# Reviewing a nanobody against plastocyanin

A phenylalanine on a strand of the target, plastocyanin, met the starting nanobody's CDR loops and framework alike, with a second aromatic ring nearby.

Target sequence: MPISLTKLVSAGATAVTLAAATAATAQTHDVVIFDDAFFPAVIYVDAGDELRFVNNASAARNVSAGDGSWSSGTLETGSSFSQTVEANSQVTFIGTSLGENPKSYSGEISFDPAPLSE

Starting nanobody: EVQLVESGGGLVQPGGSLTLSCAASGSFFRIDIMAWYRQAPGKKRELVAGITDSGQTIYMDSVKGRFTISRDNAKNSVYLQMNSLRAEDTAVYYCAADVTYRGRARQYWGQGTLVTVSS

Backbone model:
């Protein structure tokens, strides 16, 4: 019948609807890079969310996945770098100072629900 | 593990001042960052101010010039001096501590202290 617009939509959408709802609400999480720490040190995320690292350290830094799957490269003070969180992503990320004697520090993502405030 | 205890919340008039304190205790190597967050009713928890072990600070824009965060590493304590308080500063204020040890990061939270700014 001519009112079958819903049937045409359902032919393509029924296979996807289970997954699409989770992807529609991606969030950006800011992570501040200090000289020797991340702030916050743990970020609660869902797959598809974005981490935005902002370098507030006194000098350039690198931020990378603990397994090396991504890296910002040289990130100058005041610059930012964004990385999408994927399912099964390495949960550790490493900040490293640049130069001859680099120091490193870590932060973590968590797929668990964020702690309640009550 | 780290335990955080906030104190200093209360009722204050607009334009008034309060000092919040938070003391950390327990087993830890070094607390990399101590911070204050706040959560107003029906709103998300937001960062107010943070301070590193070496004294680097960050403030949310709406509190810059009114709030001062400070830290006493010998006492493992953080303080928030809140001046020129406004009704919009009404919230539960939470102390947080970020600890990184052997490549692992943990964040600890206090139970919160209520600040009410009302005439």
């Amino acid at each position: 019948m001519p009112i079958s617009l819903t049937k045409l939509v359902s032919a393509g959408a029924t296979a996807v609807t289970l997954a699409a709802a989770t992807a529609a609400t991606a969030q950006t999480h800011d992570v501040v890079i200090f000289d020797d720490a991340f702030f916050p040190a743990v970020i609660y995320v869902d797959a598809g969310d974005e981490l935005r690292f902002v370098n507030n350290a006194s000098a350039a830094r690198n931020v990378s996945a603990g397994d090396g799957s991504w890296s910002s490269g040289t990130l100058e003070t005041g610059s930012s770098f964004s990385q999408t969180v994927e399912a099964n992503s390495q949960v550790t990320f490493i900040g490293t100072s640049l130069g001859e004697n680099p120091k490193s520090y870590s932060g973590e993502i968590s797929f668990d629900p964020a702690p309640l405030s009550e | 593990e780290v335990q955080l205890v906030e104190s200093g919340g209360g009722l204050v008039q607009p334009g008034g001042s309060l000092t919040l304190s938070c003391a950390a205790s327990g087993s830890f190597f070094r607390i990399d960052i101590m911070a204050w967050y706040r959560q107003a009713p029906g709103k998300k928890r937001e960062l107010v101010a943070g301070i590193t072990d070496s004294g680097q600070t960050i403030y949310m824009d709406s509190v810059k010039g009114r709030f001062t965060i400070s830290r006493d590493n010998a006492k493992n304590s953080v303080y928030l001096q809140m001046n020129s308080l406004r009704a919009e500063d009404t919230a539960v204020y939470y102390c947080a501590a970020d600890v990184t040890y052997r490549g692992r990061a943990r964040q600890y939270w206090g139970q919160g202290t209520l600040v009410t700014v009302s005439s």

That phenylalanine was target F39, and its neighbour was F34. Numbering runs sequentially along each chain and follows no antibody scheme. All structures and binding changes here were computed, and none was measured at the bench.

## Trial 1: Q56→E

With Q56→E in CDR2, predicted affinity fell. The glutamine had rested against target F34 and D35 and hydrogen-bonded to the D35 backbone. The variant could not be placed reliably, so repulsion between the two acids was only a possible explanation.

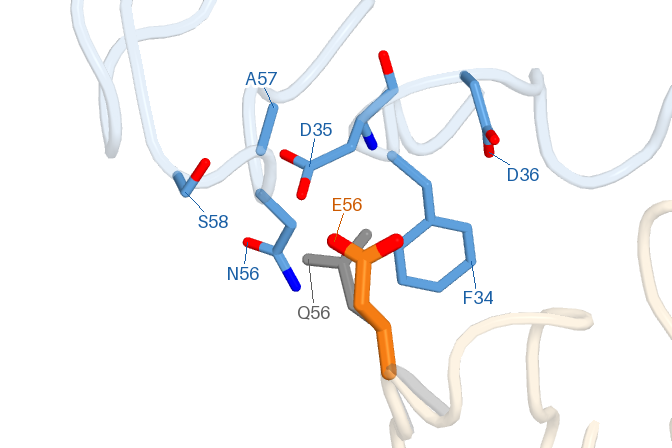
Q56→E laid onto the earlier pose, with the old side chain gray, the new one orange, and target residues including F34 and D35 blue. Each close-up shows one of several predicted models, with close polar atoms joined by dashes; only those that persist from model to model count as bonds in the text.

## Trial 2: Q56→E/I58→Y/A105→I

Q56→E/I58→Y/A105→I scored far above the start and was carried forward as the best design so far. In a shifted pose, binder Y58 kept the isoleucine's contacts with target V32 and F34 but traded F39 for N56. Binder E56 bonded to the target's D35 backbone despite the nearby like charge, while I105 in CDR3 kept target A41 and lost G107.

The backbone of binder T57 also gained a hydrogen bond to target N56, and binder D98 now lay against target F39. The larger side chains may have seated the loops better, but no swap could be credited alone.

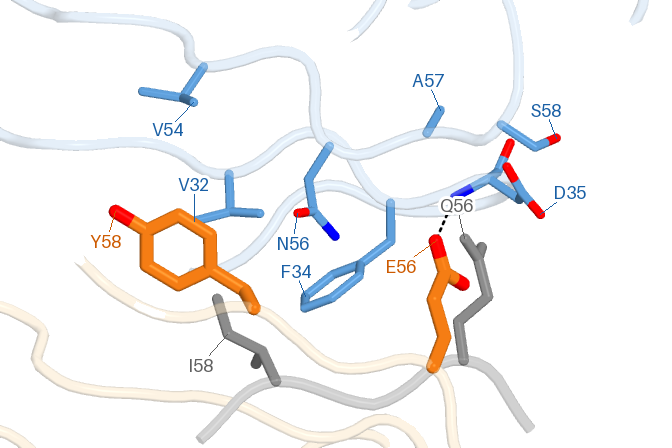
Q56→E and I58→Y beside target V32, F34, D35 and N56.

## Trial 3: E56→H/Y58→W/Q107→I

E56→H/Y58→W/Q107→I was predicted to diminish binding sharply. The pose moved, and binder H56 left target F34 and D35 to bond with target N56. Binder W58 kept the tyrosine's partners and added target D30, while I107 in CDR3 met target P40. These additions apparently did not make up for the rearrangement.

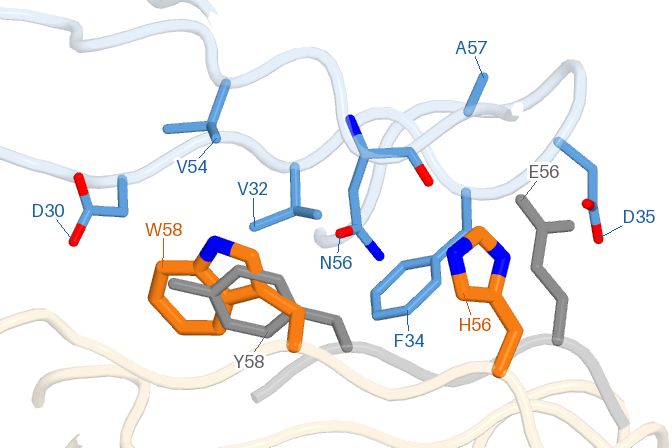
Y58→W and E56→H with target D30, F34, D35 and N56.

## Trial 4: Y58→V

Y58→V made the nanobody much less likely to bind, by the model. The tyrosine had spanned target V32, F34 and N56, and no dependable pose emerged without it. A short, branched valine probably could not cover that surface.

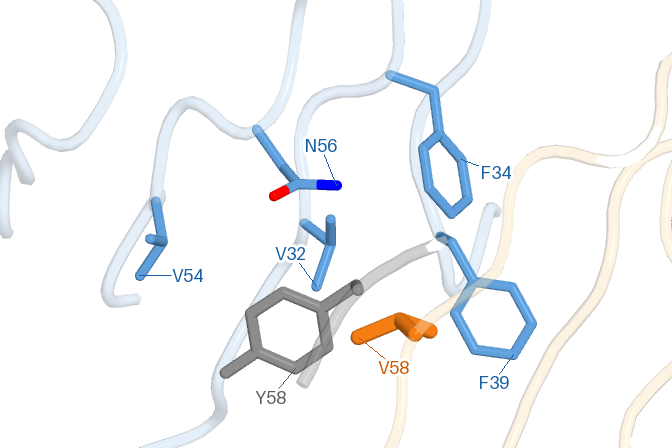
Y58→V near target V32, F34 and N56.

## Trial 5: A35→Y/E56→H/Y58→T

After A35→Y/E56→H/Y58→T, predicted binding was greatly reduced, and the docking became uncertain. Binder A35 in CDR1 had sat against target F39, where a tyrosine might not fit, although replacing both CDR2 residues on target F34 could equally have been responsible.

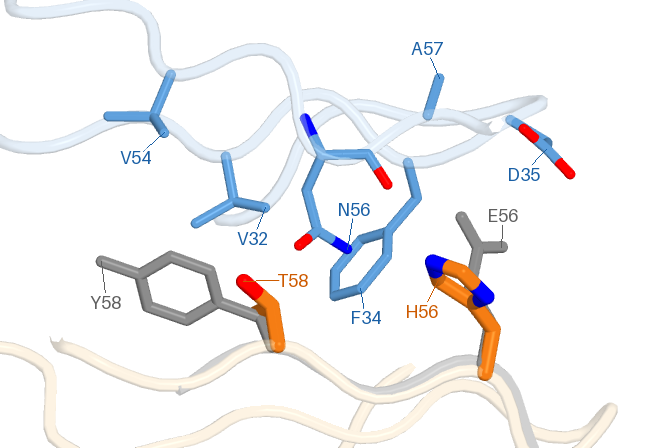
E56→H and Y58→T laid onto the earlier pose, by target F34, D35 and N56.

## Trial 6: I33→F/G50→N/Y58→K

I33→F/G50→N/Y58→K scored far below the best design so far and had no trustworthy placement. Binder I33 in CDR1 had bridged target F34 and F39, while G50 in CDR2 only grazed F34. Crowding those rings and losing the tyrosine were both plausible causes.

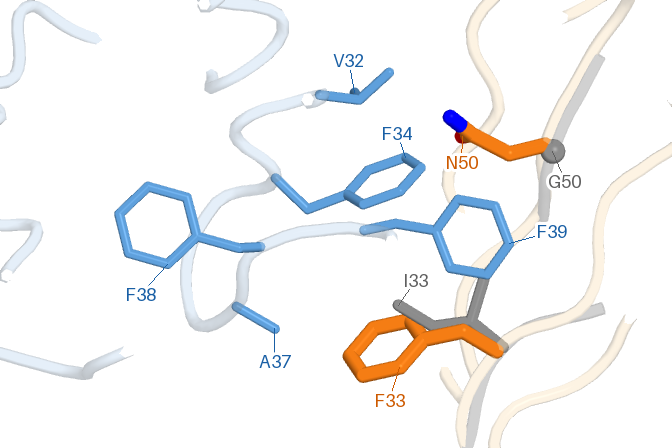
I33→F and G50→N overlaid on the earlier pose, with target F34 and F39.

## Trial 7: T57→I/Y58→D/I105→V

With T57→I/Y58→D/I105→V, predicted affinity fell steeply, leaving the pose unresolved. Binder T57 had bonded to target N56 through its backbone, which isoleucine could in principle also do. Putting an acid against target V32 and F34 seemed the likelier problem, though trimming the side chain on target A41 may have contributed.

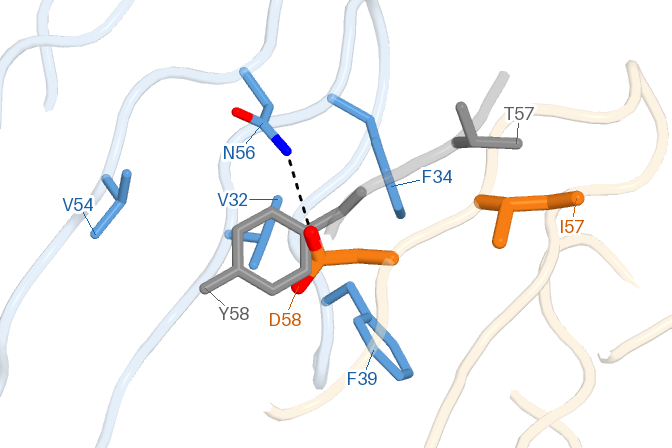
Y58→D and T57→I beside target V32, F34 and N56.

## Trial 8: E56→R/Y58→F/D98→S

E56→R/Y58→F/D98→S was far less likely to bind, by the model. Binder F58 retained the tyrosine's partners in a shifted pose, but R56 and S98 lacked the hydrogen bonds to the target backbone at D35 and A41. The bond from binder T57 to target N56 disappeared too, suggesting that an aromatic ring was insufficient without these polar anchors.

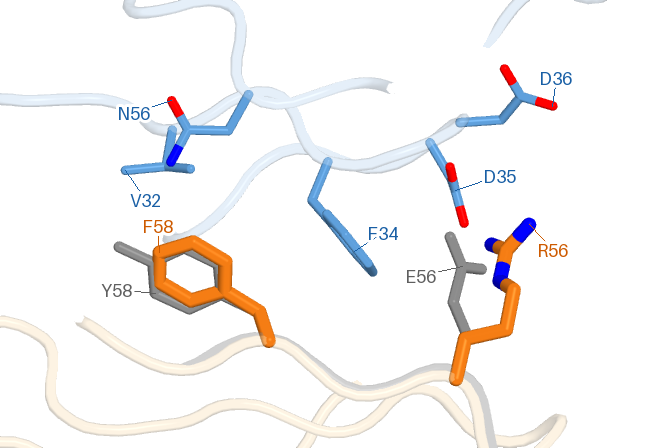
E56→R and Y58→F by target V32, F34 and D35, with the old binder laid onto the new pose.

## Trial 9: I33→V/T52→F/D98→V

Predicted binding for I33→V/T52→F/D98→V was much reduced, and the complex could not be modelled with confidence. Valine at binder position 98 had no side-chain group to bond with the target's A41 backbone, and a ring in place of CDR2's T52 may have crowded target F34.

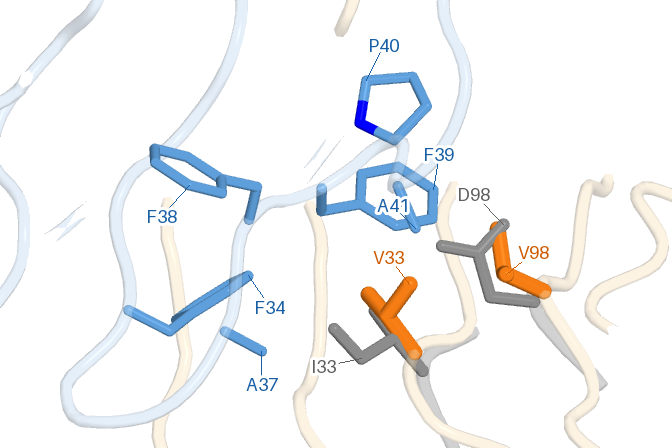
D98→V and I33→V laid onto the earlier pose, near target F34, F39 and A41.

## Trial 10: G50→H

G50→H alone was predicted to diminish binding severely. The glycine had only brushed target F34, and the variant found no convincing pose. That light contact probably reflected a tight space with no room for a histidine ring.

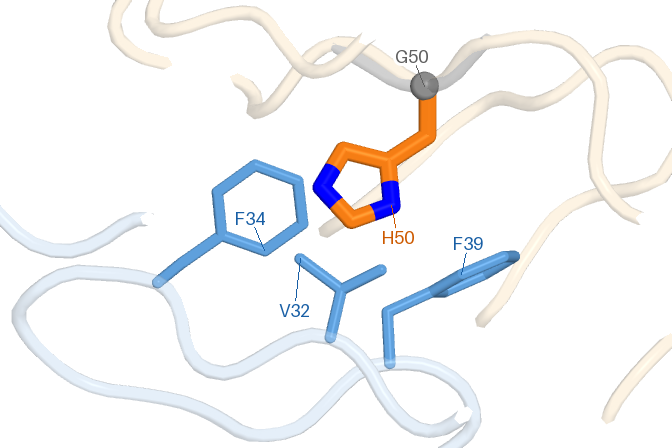
G50→H overlaid on the earlier pose, with target V32, F34 and F39.

## Trial 11: E56→T

E56→T scored far below the best design so far. Threonine still touched target F34 but lost D35, including the backbone hydrogen bond. New links from binder K44 to target D46 and from binder Y58 to target D30 did not compensate, which suggested that reaching D35 mattered more than removing a like charge.

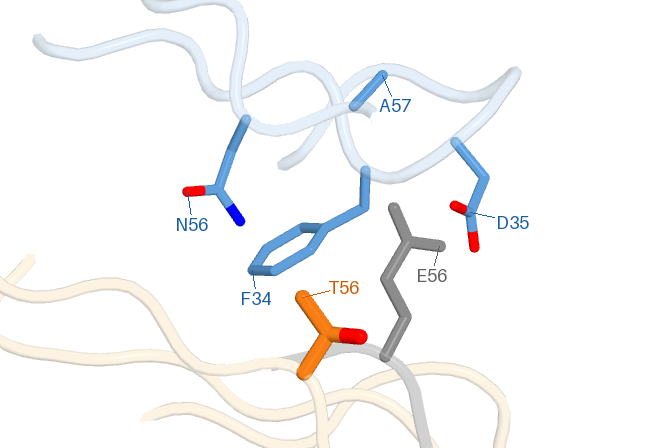
E56→T next to target F34 and D35.

## Trial 12: I33→V/E56→Q/D98→L

Under I33→V/E56→Q/D98→L, predicted affinity fell. Binder V33 still touched both target phenylalanines, and Q56 bonded to the target backbone at D35 and N56. Binder L98 lay against target F39 and A41 without the aspartate's hydrogen bond, a plausible cost that this trial did not isolate.

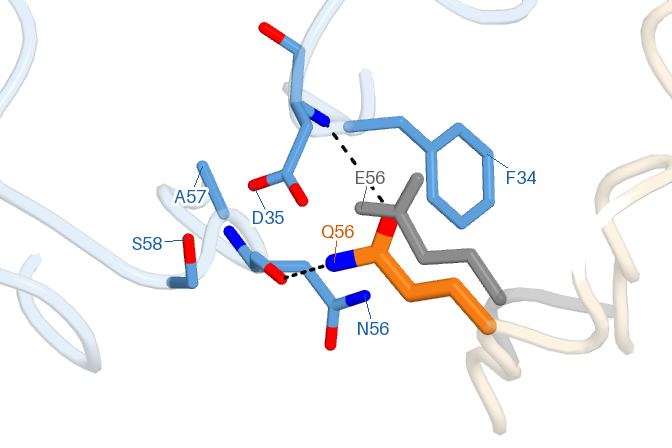
E56→Q with target F34, D35 and N56.

## Trial 13: T52→V/E56→A/I105→V

T52→V/E56→A/I105→V left predicted binding greatly reduced. Binder V52 stayed on target F34, but A56 lost target D35 and scarcely reached F34, and binder V105 only skimmed target A41. Shortening these side chains appeared to loosen both CDR2 and CDR3.

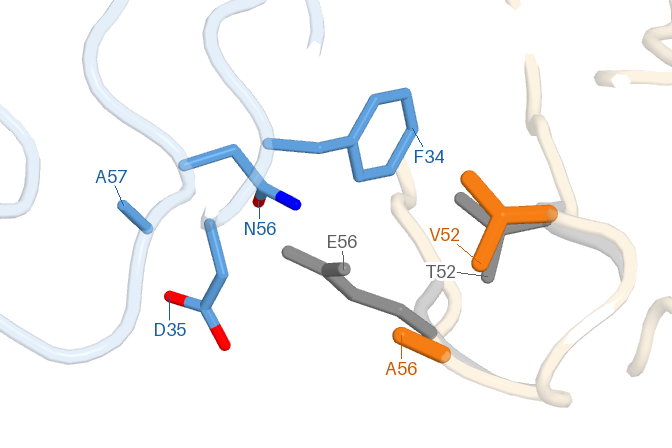
E56→A and T52→V near target F34 and D35.

## Trial 14: E56→Y

With E56→Y, the nanobody was much less likely to bind, by the model, and its position was uncertain. A rigid ring probably could not reproduce the flexible glutamate's fit along target F34 to the D35 backbone.

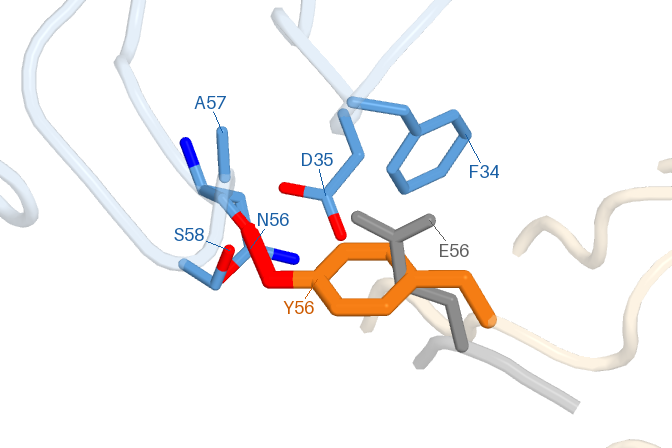
E56→Y beside target F34, D35 and N56.

## Trial 15: Q107→L

Q107→L was predicted to boost binding, and this variant became the best design so far. The CDR3 glutamine had made only glancing contact with target F39, P40 and P115, whereas leucine settled against F39 and P40. Neighbouring binder R106 also gained target P115. A nonpolar side chain likely suited the phenylalanine and proline rings better than an amide did.

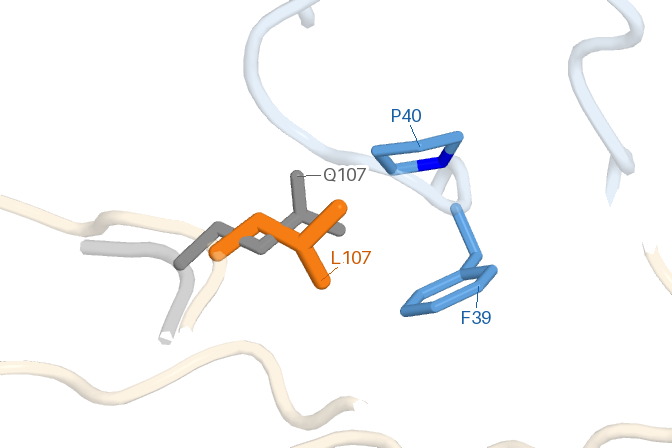
Q107→L with target F39 and P40.

## Trial 16: T52→F/T57→Q/L107→S

T52→F/T57→Q/L107→S scored far below the new best design and gave no reliable pose. A small, polar serine probably gave up the leucine's contact with target F39 and P40, while binder F52 may again have crowded target F34.

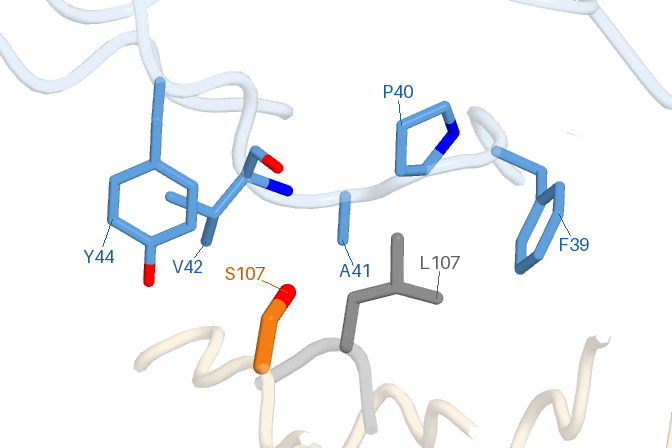
L107→S near target F39, P40 and A41.

## Trial 17: G50→F/T52→M/R106→M

For G50→F/T52→M/R106→M, predicted affinity dropped sharply, and the binding geometry remained in doubt. Both CDR2 swaps added bulk beside target F34, consistent with the crowding inferred for G50→H. Any cost of replacing binder R106 against target P115 could not be separated out.

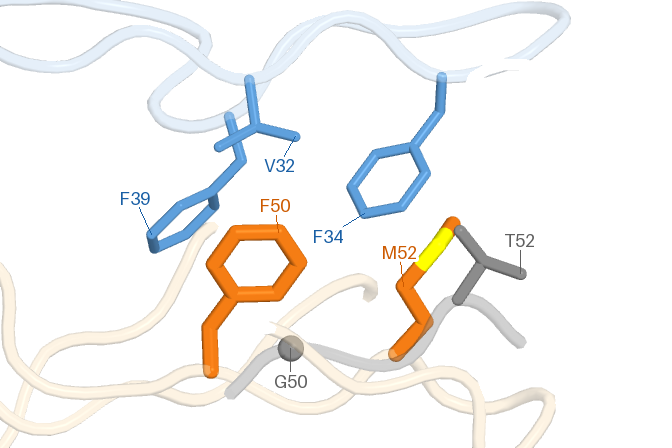
G50→F and T52→M by target V32, F34 and F39.

## Trial 18: I33→L/R106→G/L107→R

I33→L/R106→G/L107→R was predicted to diminish binding greatly. No credible pose was available to explain why. The swaps reshaped the residue bridging target F34 and F39, removed the side chain on target P115, and put a charge where leucine had met target F39 and P40.

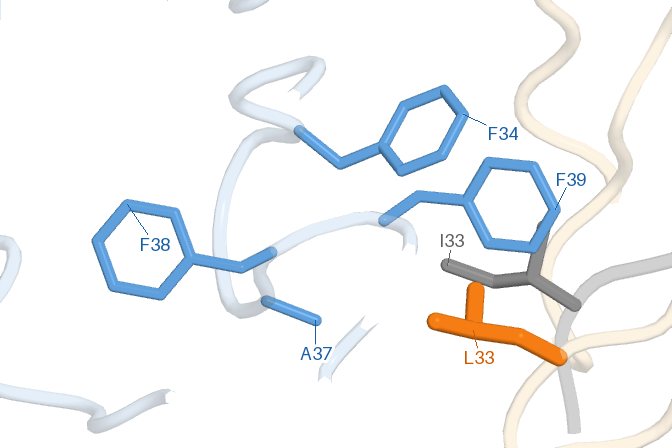
I33→L beside target F34 and F39.

## Trial 19: Y58→N

Y58→N scored far below the best design so far. Asparagine hydrogen-bonded to both the side chain and backbone of target N56 but lost target V32. Elsewhere, binder E56 left target F34, binder T57 lost its bond to target N56, and binder I105 left target A41. The new polar bonds seemed a poor substitute for the ring's broad contact.

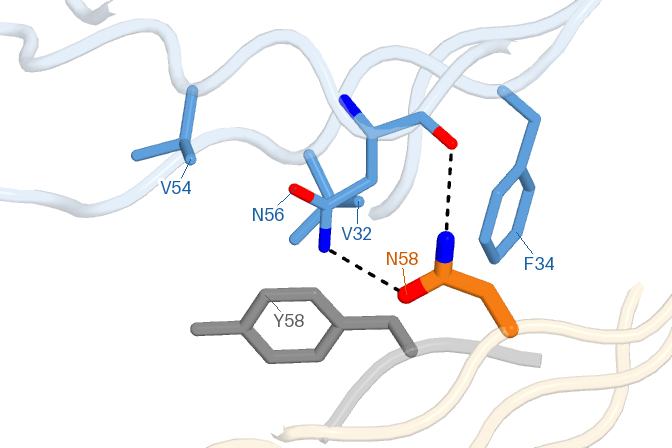
Y58→N with target V32, F34 and N56.

## What the target wants from a binder

The overall best design came from trial 15, carried Q56→E/I58→Y/A105→I/Q107→L, and scored far above the start, with a confidently predicted interface.

Final nanobody: EVQLVESGGGLVQPGGSLTLSCAASGSFFRIDIMAWYRQAPGKKRELVAGITDSGETYYMDSVKGRFTISRDNAKNSVYLQMNSLRAEDTAVYYCAADVTYRGRIRLYWGQGTLVTVSS

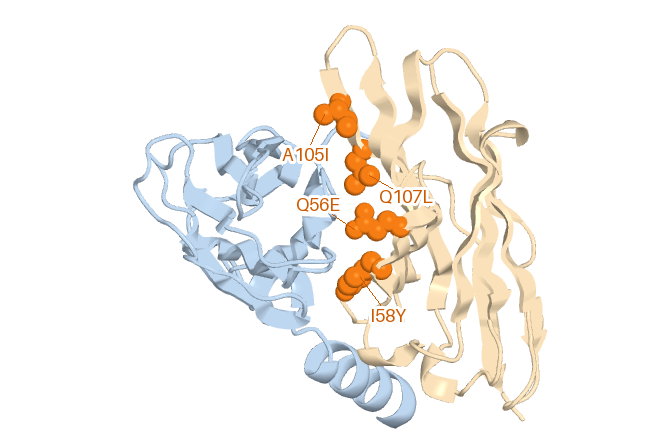
The whole final complex, with the target pale blue, the binder pale orange and side chains that differ from the start as orange spheres.

The predictions favored close cover of both target phenylalanines. Binder I33, A35, Y37, L47, D98 and L107 surrounded F39, while binder I33, T52, E56 and Y58 met F34. Leucine at 107 was the only gain isolated by a single swap. Tyrosine at 58 clearly outperformed valine and asparagine, but other aromatic rings were tried there only alongside further changes.

Hydrogen bonds to the target backbone also appeared valuable. Binder position 56 favored a long, flexible polar side chain reaching target D35, although glutamate was unfavorable on its own in the starting design. Aspartate at 98 and isoleucine at 105, both facing target A41, had support only from combined swaps.

The predictions argued against bulk at binder position 50, short or aromatic residues at 56, and small residues at 58. Less certainly, they also disfavored large side chains at 35 and 52, and serine or arginine at 107.